Engineer: How does a nanobody grip a surface where small alanines and exposed backbone lie among charged side chains? The target is an Asp23/Gls24 family envelope stress response protein from Pseudonocardiaceae.

Target sequence: MTTALPALVDRGRTTVADRVVSRVAQAAAAEDQDVVSAKTNARVNGTTTALEVRVGLRYPAPVGTATERLRGHLIERVEHLTGMSVSQVDISVTALTTDRKEHRRVQ

Starting nanobody: QVQLVESGGALVQPGGSLRLSCAASGRFFSIYNVRWYRQAPGKEREWVAYIHIIMGEILYEDSVKGRFTISRDDARNTVYLQMNSLKPEDTAVYYCAAMINEDTAVRRYWGQGTQVTVSS

Predicted complex (target, then binder):
């Protein structure tokens, strides 16, 4: 009879390292001009980290281009600021939002 | 509820100076960054200046470098844009946008804009 260590220790718990990396990632996402909102999570394992980012983008943004630019930016900023290797970045675009003061083309 | 309010726009002569303010109020943890934009009548909005509050990085659009200076007062949750050596082409409505830390999320907020007019 073999029981794996319960995932309870990891489930529902956020380590200090996870929170620090997540906040670095959140701040990095905020630097992208197409991002109007973001929520981030990070999982740190040794010297590597995986990122999950749920993002709202301005409308109209070129979603494919914007998410690829954001992915590259997140990797660069997180690796530079934390010294960790980013093993994965999952980006979910959860909204396309017209900014209140966004001056769209008037036709 | 977070609000940004710009102020300080005015009519000035060429060569004059103005200081714009972007003040954040309401419930939030901190400001990550602030961008200044401007929009002249009939033109698209253009980026003017950027400040990363935590890291202190400051960037300017080429046409304002050396004339405009961005600064901040953290106690008042306010970012300033000092505009010197103003030219008629600086005439525009100026807007600030801020990425606000709401703890588990970050969101962009806009101010209402403040009019700057540079004319003889």
């Amino acid at each position: 009879m073999t029981t794996a260590l319960p995932a309870l220790v990891d489930r529902g718990r956020t380590t200090v390292a996870d929170r620090v990396v997540s906040r670095v990632a959140q701040a990095a996402a905020a630097e992208d001009q197409d991002v109007v909102s973001a929520k981030t999570n990070a999982r740190v394992n040794g010297t590597t980290t995986a990122l999950e980012v749920r993002v709202g983008l301005r409308y109209p943004a070129p979603v494919g281009t914007a998410t690829e630019r954001l992915r590259g930016h997140l990797i660069e900023r997180v690796e530079h600021l934390t010294g960790m290797s980013v093993s994965q970045v999952d980006i979910s675009v959860t909204a396309l939002t017209t900014d209140r003061k966004e001056h769209r083309r008037v036709q | 509820q977070v609000q940004l309010v710009e102020s300080g726009g005015a009519l000035v002569q060429p060569g004059g100076s103005l200081r714009l303010s972007c003040a954040a109020s309401g419930r939030f943890f901190s400001i990550y960054n602030v961008r200044w934009y401007r929009q002249a009548p009939g033109k698209e909005r253009e980026w003017v200046a950027y400040i990363h509050i935590i890291m202190g990085e400051i960037l300017y659009e080429d046409s304002v470098k050396g004339r405009f200076t961005i600064s901040r007062d953290d106690a008042r949750n306010t970012v300033y844009l000092q505009m010197n050596s103003l030219k008629p082409e600086d005439t525009a409505v100026y807007y600030c946008a801020a990425m606000i830390n709401e703890d588990t999320a970050v969101r962009r907020y806009w101010g209402q804009g403040t009019q700057v007019t540079v004319s003889s």

Analyst: It has to cover the nonpolar patches while giving polar groups partners in place of water. Every structure and binding outcome here is predicted rather than measured. Numbering is sequential along each chain, without an antibody scheme, and each mutant is built on and compared with the incumbent, the best design so far.

Engineer: Would the T104G mutant, in CDR3, be preferred over the starting design?

Analyst: No, the start is predicted to bind far better. Binder Thr104 only grazes target Gln26, Ala38 and Lys39, yet with glycine no reliable complex emerges. Such light contacts do not explain the loss.

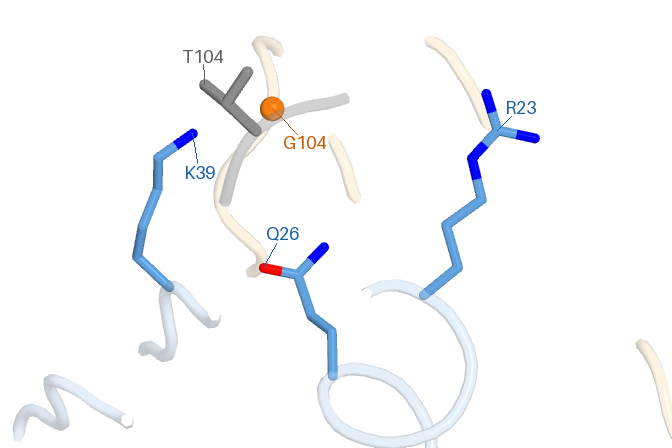
T104G, with the old side chain in gray, the new residue in orange, and target Arg23, Gln26 and Lys39 in blue. The close-ups each come from a single predicted structure, whose polar contacts are dashed; the text counts only contacts that most of the models share.

Engineer: Is R35H with Y50F predicted to bind less well than the incumbent?

Analyst: Yes, far weaker binding is predicted. Arg35 in CDR1 hydrogen-bonds to the backbone of target Glu31 and rests against Gln33, while Tyr50 in CDR2 hardly meets Glu31. The mutant cannot be placed with confidence. Histidine may lack arginine's reach, but the two substitutions are not separated.

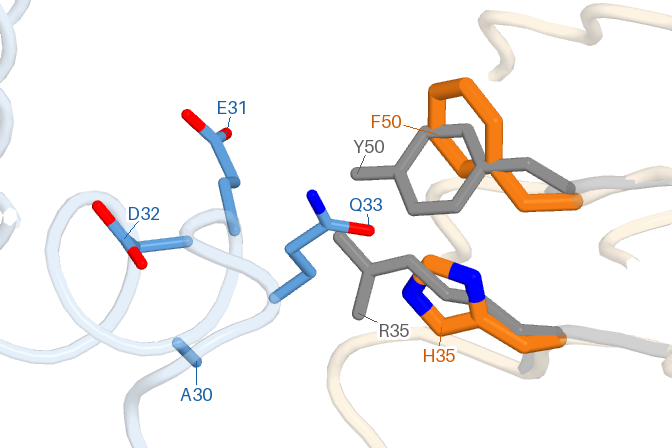
R35H and Y50F, overlaid on the earlier pose, near target Ala30, Glu31, Asp32 and Gln33.

Engineer: What is your verdict on R107W: a help, a hindrance or neither?

Analyst: A large predicted hindrance. Arg107 in CDR3 merely brushes target Val36 and Ser37, but the tryptophan mutant has no dependable docking. The contacts leave the reason open.

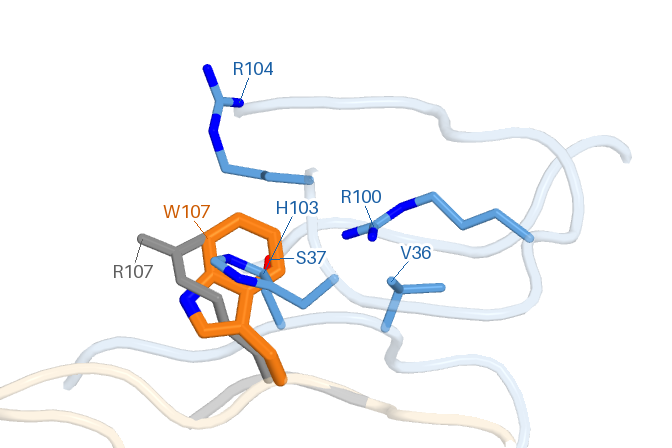
R107W, with target residues including Val36 and Ser37.

Engineer: Can V106F out-bind the incumbent?

Analyst: No, it is predicted to fall far short. Val106 in CDR3 nestles against target Gln26, Ala30 and Ala38, and its backbone hydrogen-bonds to that of Ala38. With phenylalanine the placement becomes uncertain, plausibly because the ring is too large for a space that fits valine.

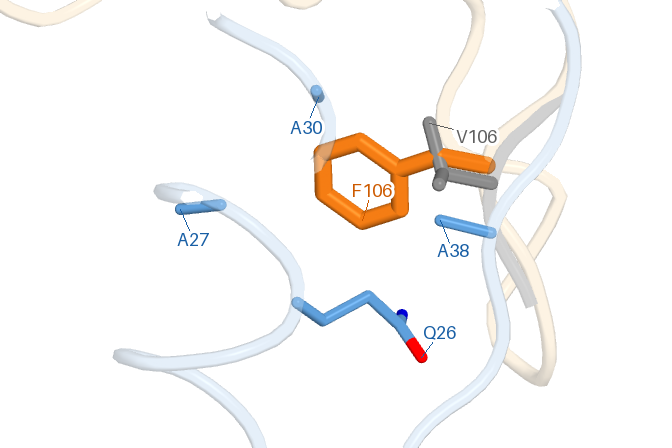
V106F among target Gln26, Ala27, Ala30 and Ala38.

Engineer: Does R35P with R108D strengthen predicted binding?

Analyst: No, modelled binding gets much weaker, with no trustworthy pose. Arg108 in CDR3 hydrogen-bonds to the backbone of target Gln33, lies against Val36 and pairs backbones with it, and forms a salt bridge with target Asp99. Aspartate could repel that carboxylate, while proline cannot supply binder Arg35's bond to target Glu31. Either could be responsible.

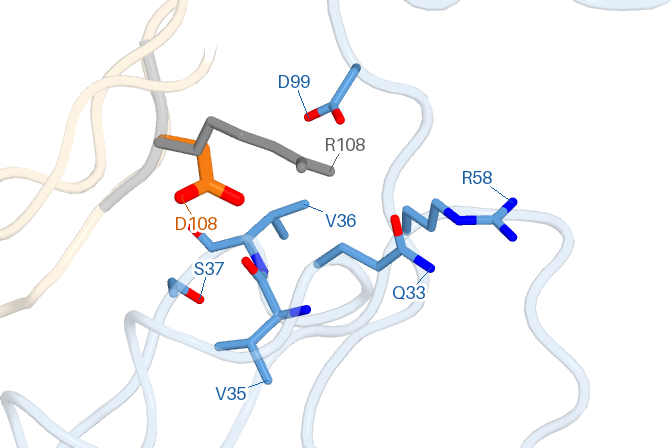
R108D, overlaid on the earlier pose, near target Gln33, Val36 and Asp99.

Engineer: Comment on whether R107L favours or disfavours binding.

Analyst: It strongly disfavours predicted binding. Binder Arg107's faint contact with target Val36 and Ser37 gives way to an uncertain complex. Since leucine and tryptophan both fare badly, charge or polarity may matter here, though no contact shows why.

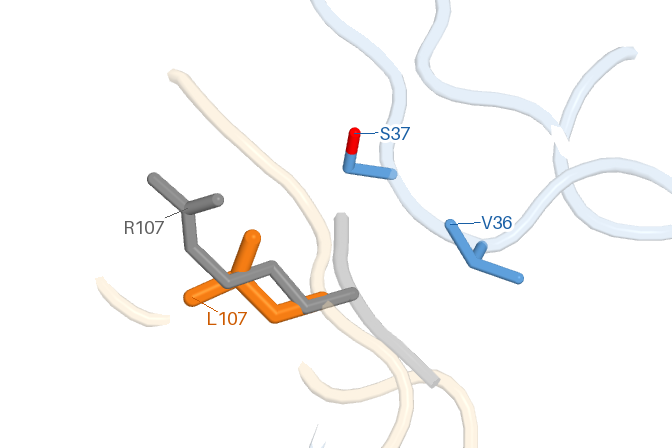
R107L beside target Val36 and Ser37.

Engineer: Would Y32R with R108L be preferred over the incumbent?

Analyst: No, the incumbent is expected to bind far better. Tyr32 in CDR1 covers target Gln26, Ala27 and Ala30 on a helix and hydrogen-bonds to Gln26. Arginine may cover those alanines poorly, and leucine cannot keep Arg108's salt bridge to target Asp99. The mutant lacks a credible pose, and the blame cannot be divided.

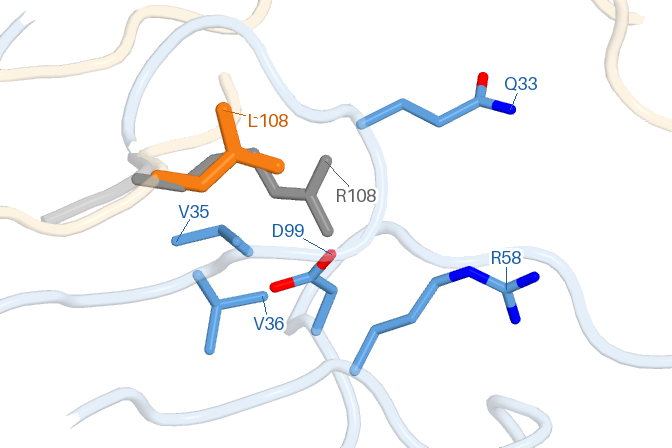
R108L, overlaid on the earlier pose, near target Gln33, Val36 and Asp99.

Engineer: Would one expect N33W with M99L to bind less well?

Analyst: Yes, much weaker binding is expected. Asn33 in CDR1 hydrogen-bonds to the backbone of target Ala30, and Met99 in CDR3 presses against Ala30 and Val35. No convincing complex remains. Tryptophan might crowd the helix and leucine might fit differently, but this pair cannot distinguish those effects.

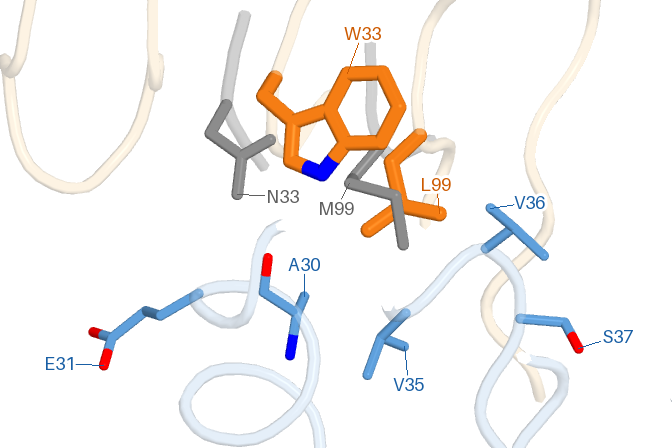
M99L and N33W near target Ala30, Glu31 and Val35.

Engineer: Is M99I a help, a hindrance or neither?

Analyst: A severe hindrance, by prediction. Binder Met99's packing on target Ala30 and Val35 has no reliable counterpart in the mutant. Isoleucine is also hydrophobic, so shape is the likely issue: a flexible, unbranched chain may reach where a branched one cannot.

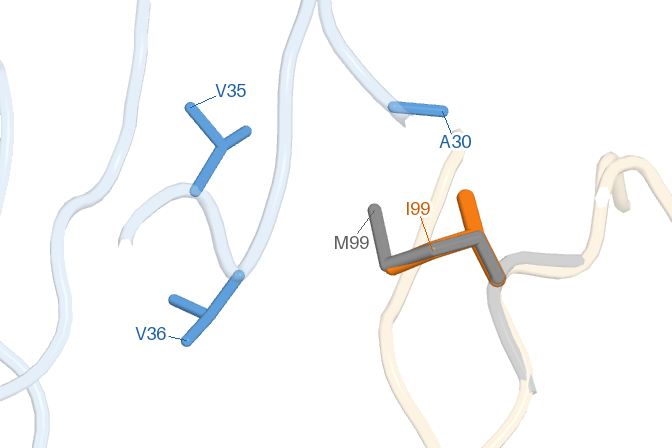
M99I, overlaid on the earlier pose, near target Ala30, Val35 and Val36.

Engineer: Can N101E out-bind the incumbent?

Analyst: Yes, by a wide predicted margin. Asn101 in CDR3 only skims target Gln26, whereas glutamate forms a salt bridge with target Arg23. Its added length and negative charge apparently outweigh two losses elsewhere: binder Arg45's packing on target Glu102, and binder Ala105's backbone bond to Gln26. This mutant becomes the incumbent.

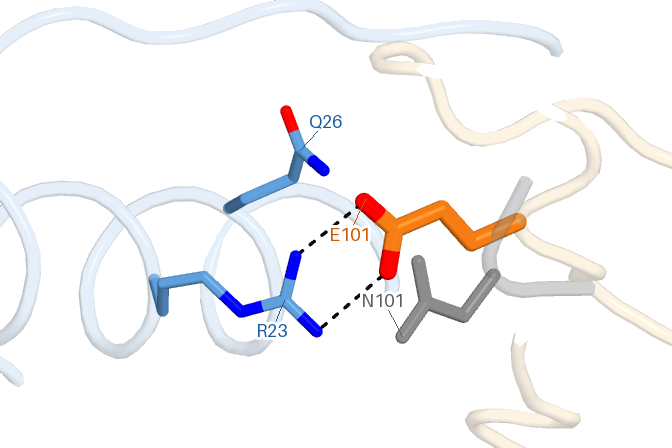
N101E beside target Arg23 and Gln26.

Engineer: Does A105I strengthen predicted binding?

Analyst: Yes, it strengthens computed binding. Both Ala105 and Ile105 in CDR3 lean on target Lys39. The partner is unchanged, but the larger side chain probably covers more of lysine's hydrocarbon stem. The incumbent now carries N101E and A105I.

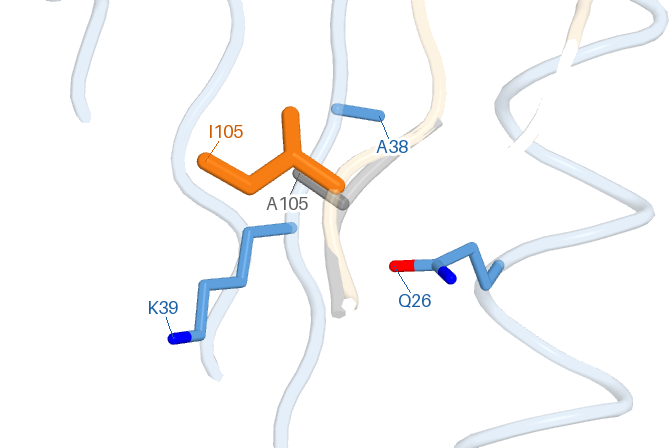
A105I beside target Gln26, Ala38 and Lys39.

Engineer: Does Y32F with V106T favour or disfavour binding?

Analyst: It disfavours predicted binding. Binder Phe32 keeps tyrosine's packing but loses the hydrogen bond to target Gln26. Binder Thr106 gains a bond to Gln26 and keeps its backbone pairing, yet stops packing on Ala30 and Ala38, perhaps because a hydroxyl suits them poorly. Target Lys39 also loses a hydrogen bond from binder Thr104 and its contact with Ile105. Neither substitution is isolated.

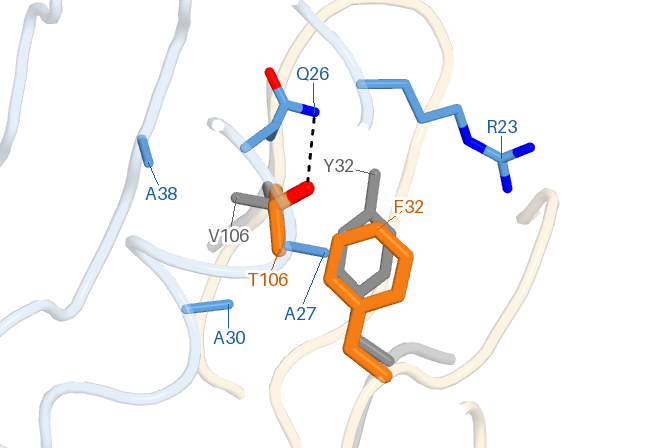
V106T and Y32F near target Gln26, Ala27, Ala30 and Ala38.

Engineer: Would V106G be preferred for engaging the target?

Analyst: No, the incumbent is predicted to bind far better. Glycine removes the side chain that sits between target Gln26, Ala30 and Ala38, and no secure pose is found. Taken with phenylalanine and threonine, this suggests a need for a compact hydrophobic group.

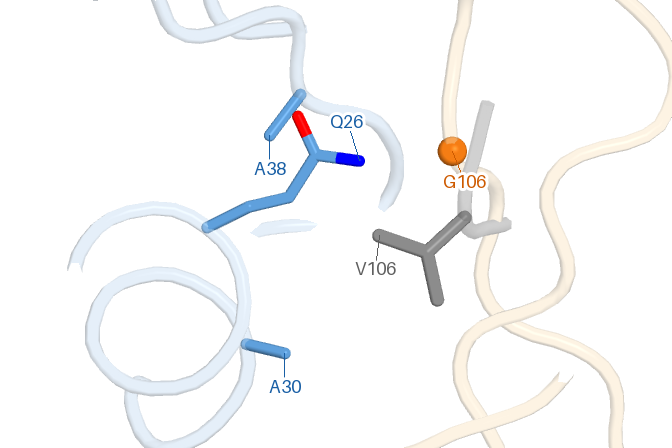
V106G among target Gln26, Ala30 and Ala38.

Engineer: Is H52Y with E101S expected to bind less well than the incumbent?

Analyst: Yes, far weaker binding is predicted. His52 in CDR2 touches and hydrogen-bonds to target Glu31, while binder Glu101 pairs with target Arg23. The mutant docks differently, with Tyr52 against target Glu76 and His80, and Ser101 scarcely reaching Arg71 and Ile75. The lost charge, the larger ring or both may unsettle the original arrangement.

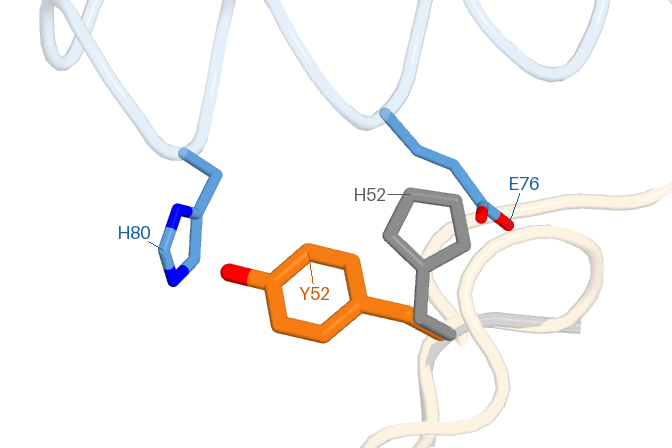
H52Y, with the old binder overlaid on the new pose, near target Glu76 and His80.

Engineer: What is your verdict on M99L alone?

Analyst: A major hindrance to modelled binding. Methionine's fit against target Ala30 and Val35 gives way to a doubtful placement. Leucine is therefore damaging even without N33W and, like isoleucine, suggests that branching suits this spot poorly.

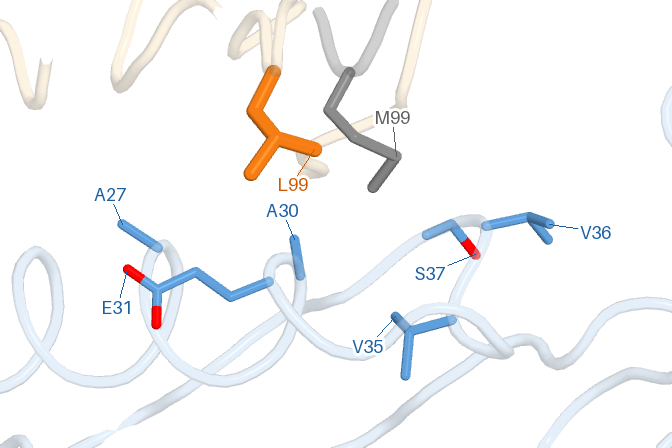
M99L, with target residues including Ala30 and Val35.

Engineer: Can E101Q with R108L out-bind the incumbent?

Analyst: No, its predicted binding falls far short. Binder Gln101 loses the salt bridge to target Arg23 and only brushes Gln26. Binder Leu108 keeps both contacts with target Val36 but loses those with Gln33 and Asp99. Binder Arg35 also moves its backbone partner from target Glu31 to Ala30 and leaves Gln33. Removing two salt bridges is a plausible cause, though their shares are unknown.

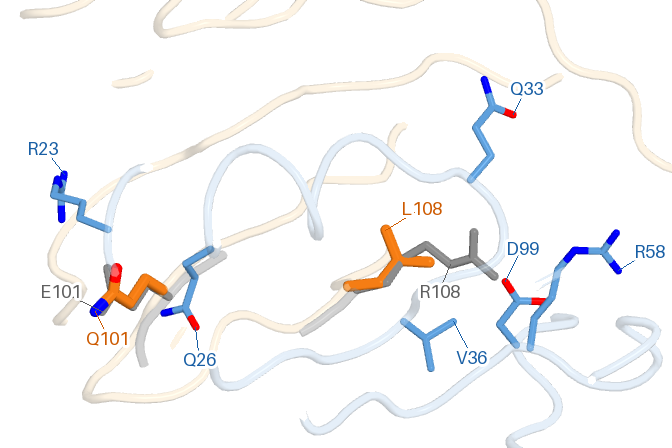
R108L and E101Q near target Arg23, Gln26, Val36 and Asp99.

Engineer: Does R108P strengthen predicted binding?

Analyst: No, computed binding gets far weaker, and the complex is poorly defined. Proline has no charge for target Asp99 and no backbone NH to offer Val36, so it probably undermines both the side-chain and main-chain roles of binder Arg108.

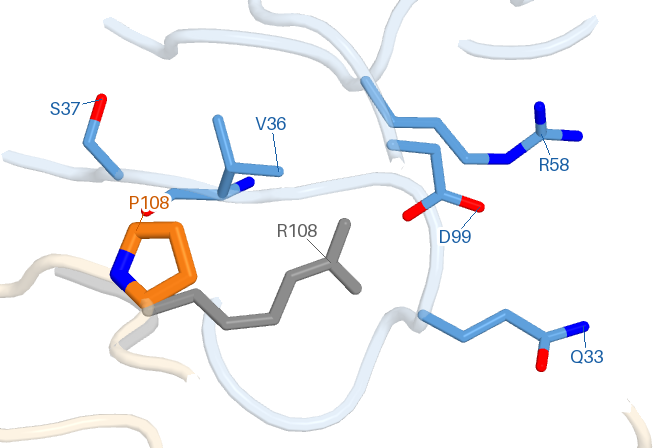
R108P, overlaid on the earlier pose, near target Gln33, Val36 and Asp99.

Engineer: Comment on whether H52N with T104G favours or disfavours binding.

Analyst: It favours predicted binding, and both substitutions join the incumbent. Binder Asn52 keeps the hydrogen bond to target Glu31 without histidine's packing. Gly104 trades threonine's bond to target Lys39 for a backbone bond to Gln26. Binder Ile54 and Met55 now settle on target Ala27, although binder Glu57 comes near the similarly charged Glu31. T104G alone is harmful in the starting design, so its effect may depend on the other substitutions, or H52N may offset it.

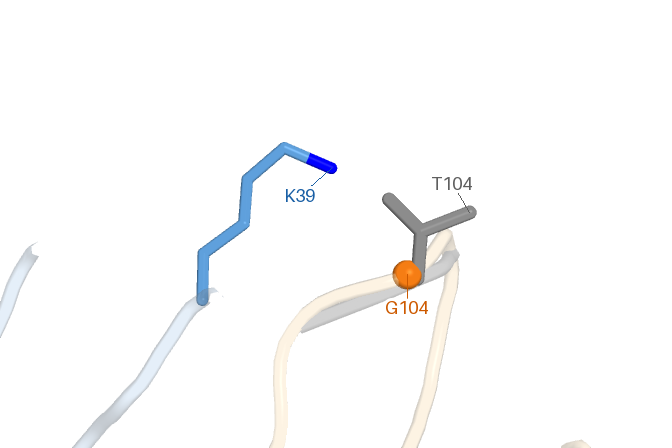
T104G beside target Lys39.

Engineer: Would G104A with R108P be preferred over the incumbent?

Analyst: No, the incumbent is expected to bind far better. Binder Ala104 loses the backbone bond to target Gln26, and Pro108 retains only the packing on Val36. Binder Arg107 gains contact with target Ser37, but Tyr32 leaves target Ala30, and Val106 leaves Ala30 and Ala38. R108P is damaging alone and may suffice here, so alanine's part is unclear.

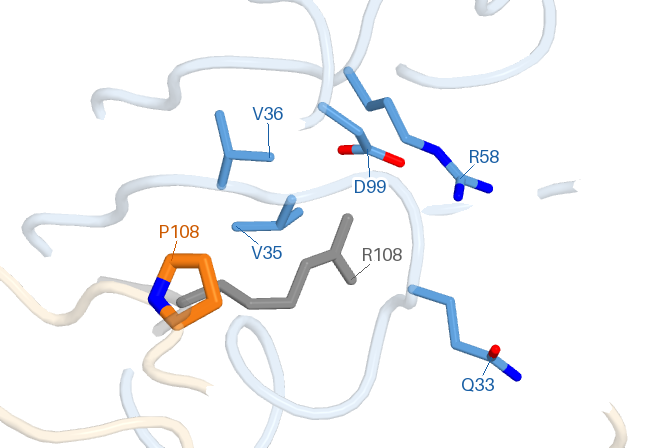
R108P near target Gln33, Val36 and Asp99.

Engineer: Which design ranks best overall?

Analyst: The one carrying H52N, N101E, T104G and A105I. It is predicted to bind far better than the start, with a confidently modelled interface.

Its sequence: QVQLVESGGALVQPGGSLRLSCAASGRFFSIYNVRWYRQAPGKEREWVAYINIIMGEILYEDSVKGRFTISRDDARNTVYLQMNSLKPEDTAVYYCAAMIEEDGIVRRYWGQGTQVTVSS

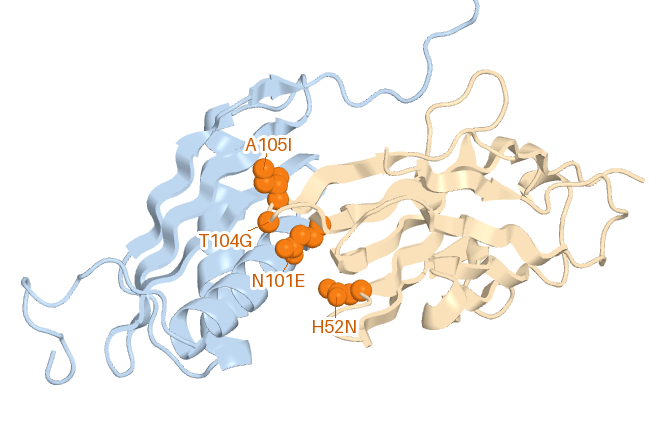
The whole final complex, with the target in pale blue, the binder in pale orange, and side chains that differ from the start as orange spheres.

Engineer: What does this target want from a binder?

Analyst: The predictions favour closely fitted nonpolar contact around target Ala30: an aromatic ring at binder position 32, unbranched methionine at 99 and compact valine at 106. Nearby, binder Ile105 covers target Lys39, and Ile54 and Met55 cover Ala27. The backbones of binder Val106 and Arg108 pair with the target strand at Ala38 and Val36.

Around that centre they favour polar partners. Binder Asn33 and Arg35 bond to the target helix backbone, Asn52 to target Glu31, and Arg108 and Trp110 to target Asp99. Glutamate is preferred at binder position 101, although its salt bridge to Arg23 is not evident in the final model. Arg107 is worth keeping despite its sparse contacts, and Gly104 is supported only alongside the other retained substitutions.

They argue against branching at binder position 99, a large ring or no side chain at 106, hydrophobic replacements at 107, and proline at 108, where every mutant that gives up the arginine ranks far lower.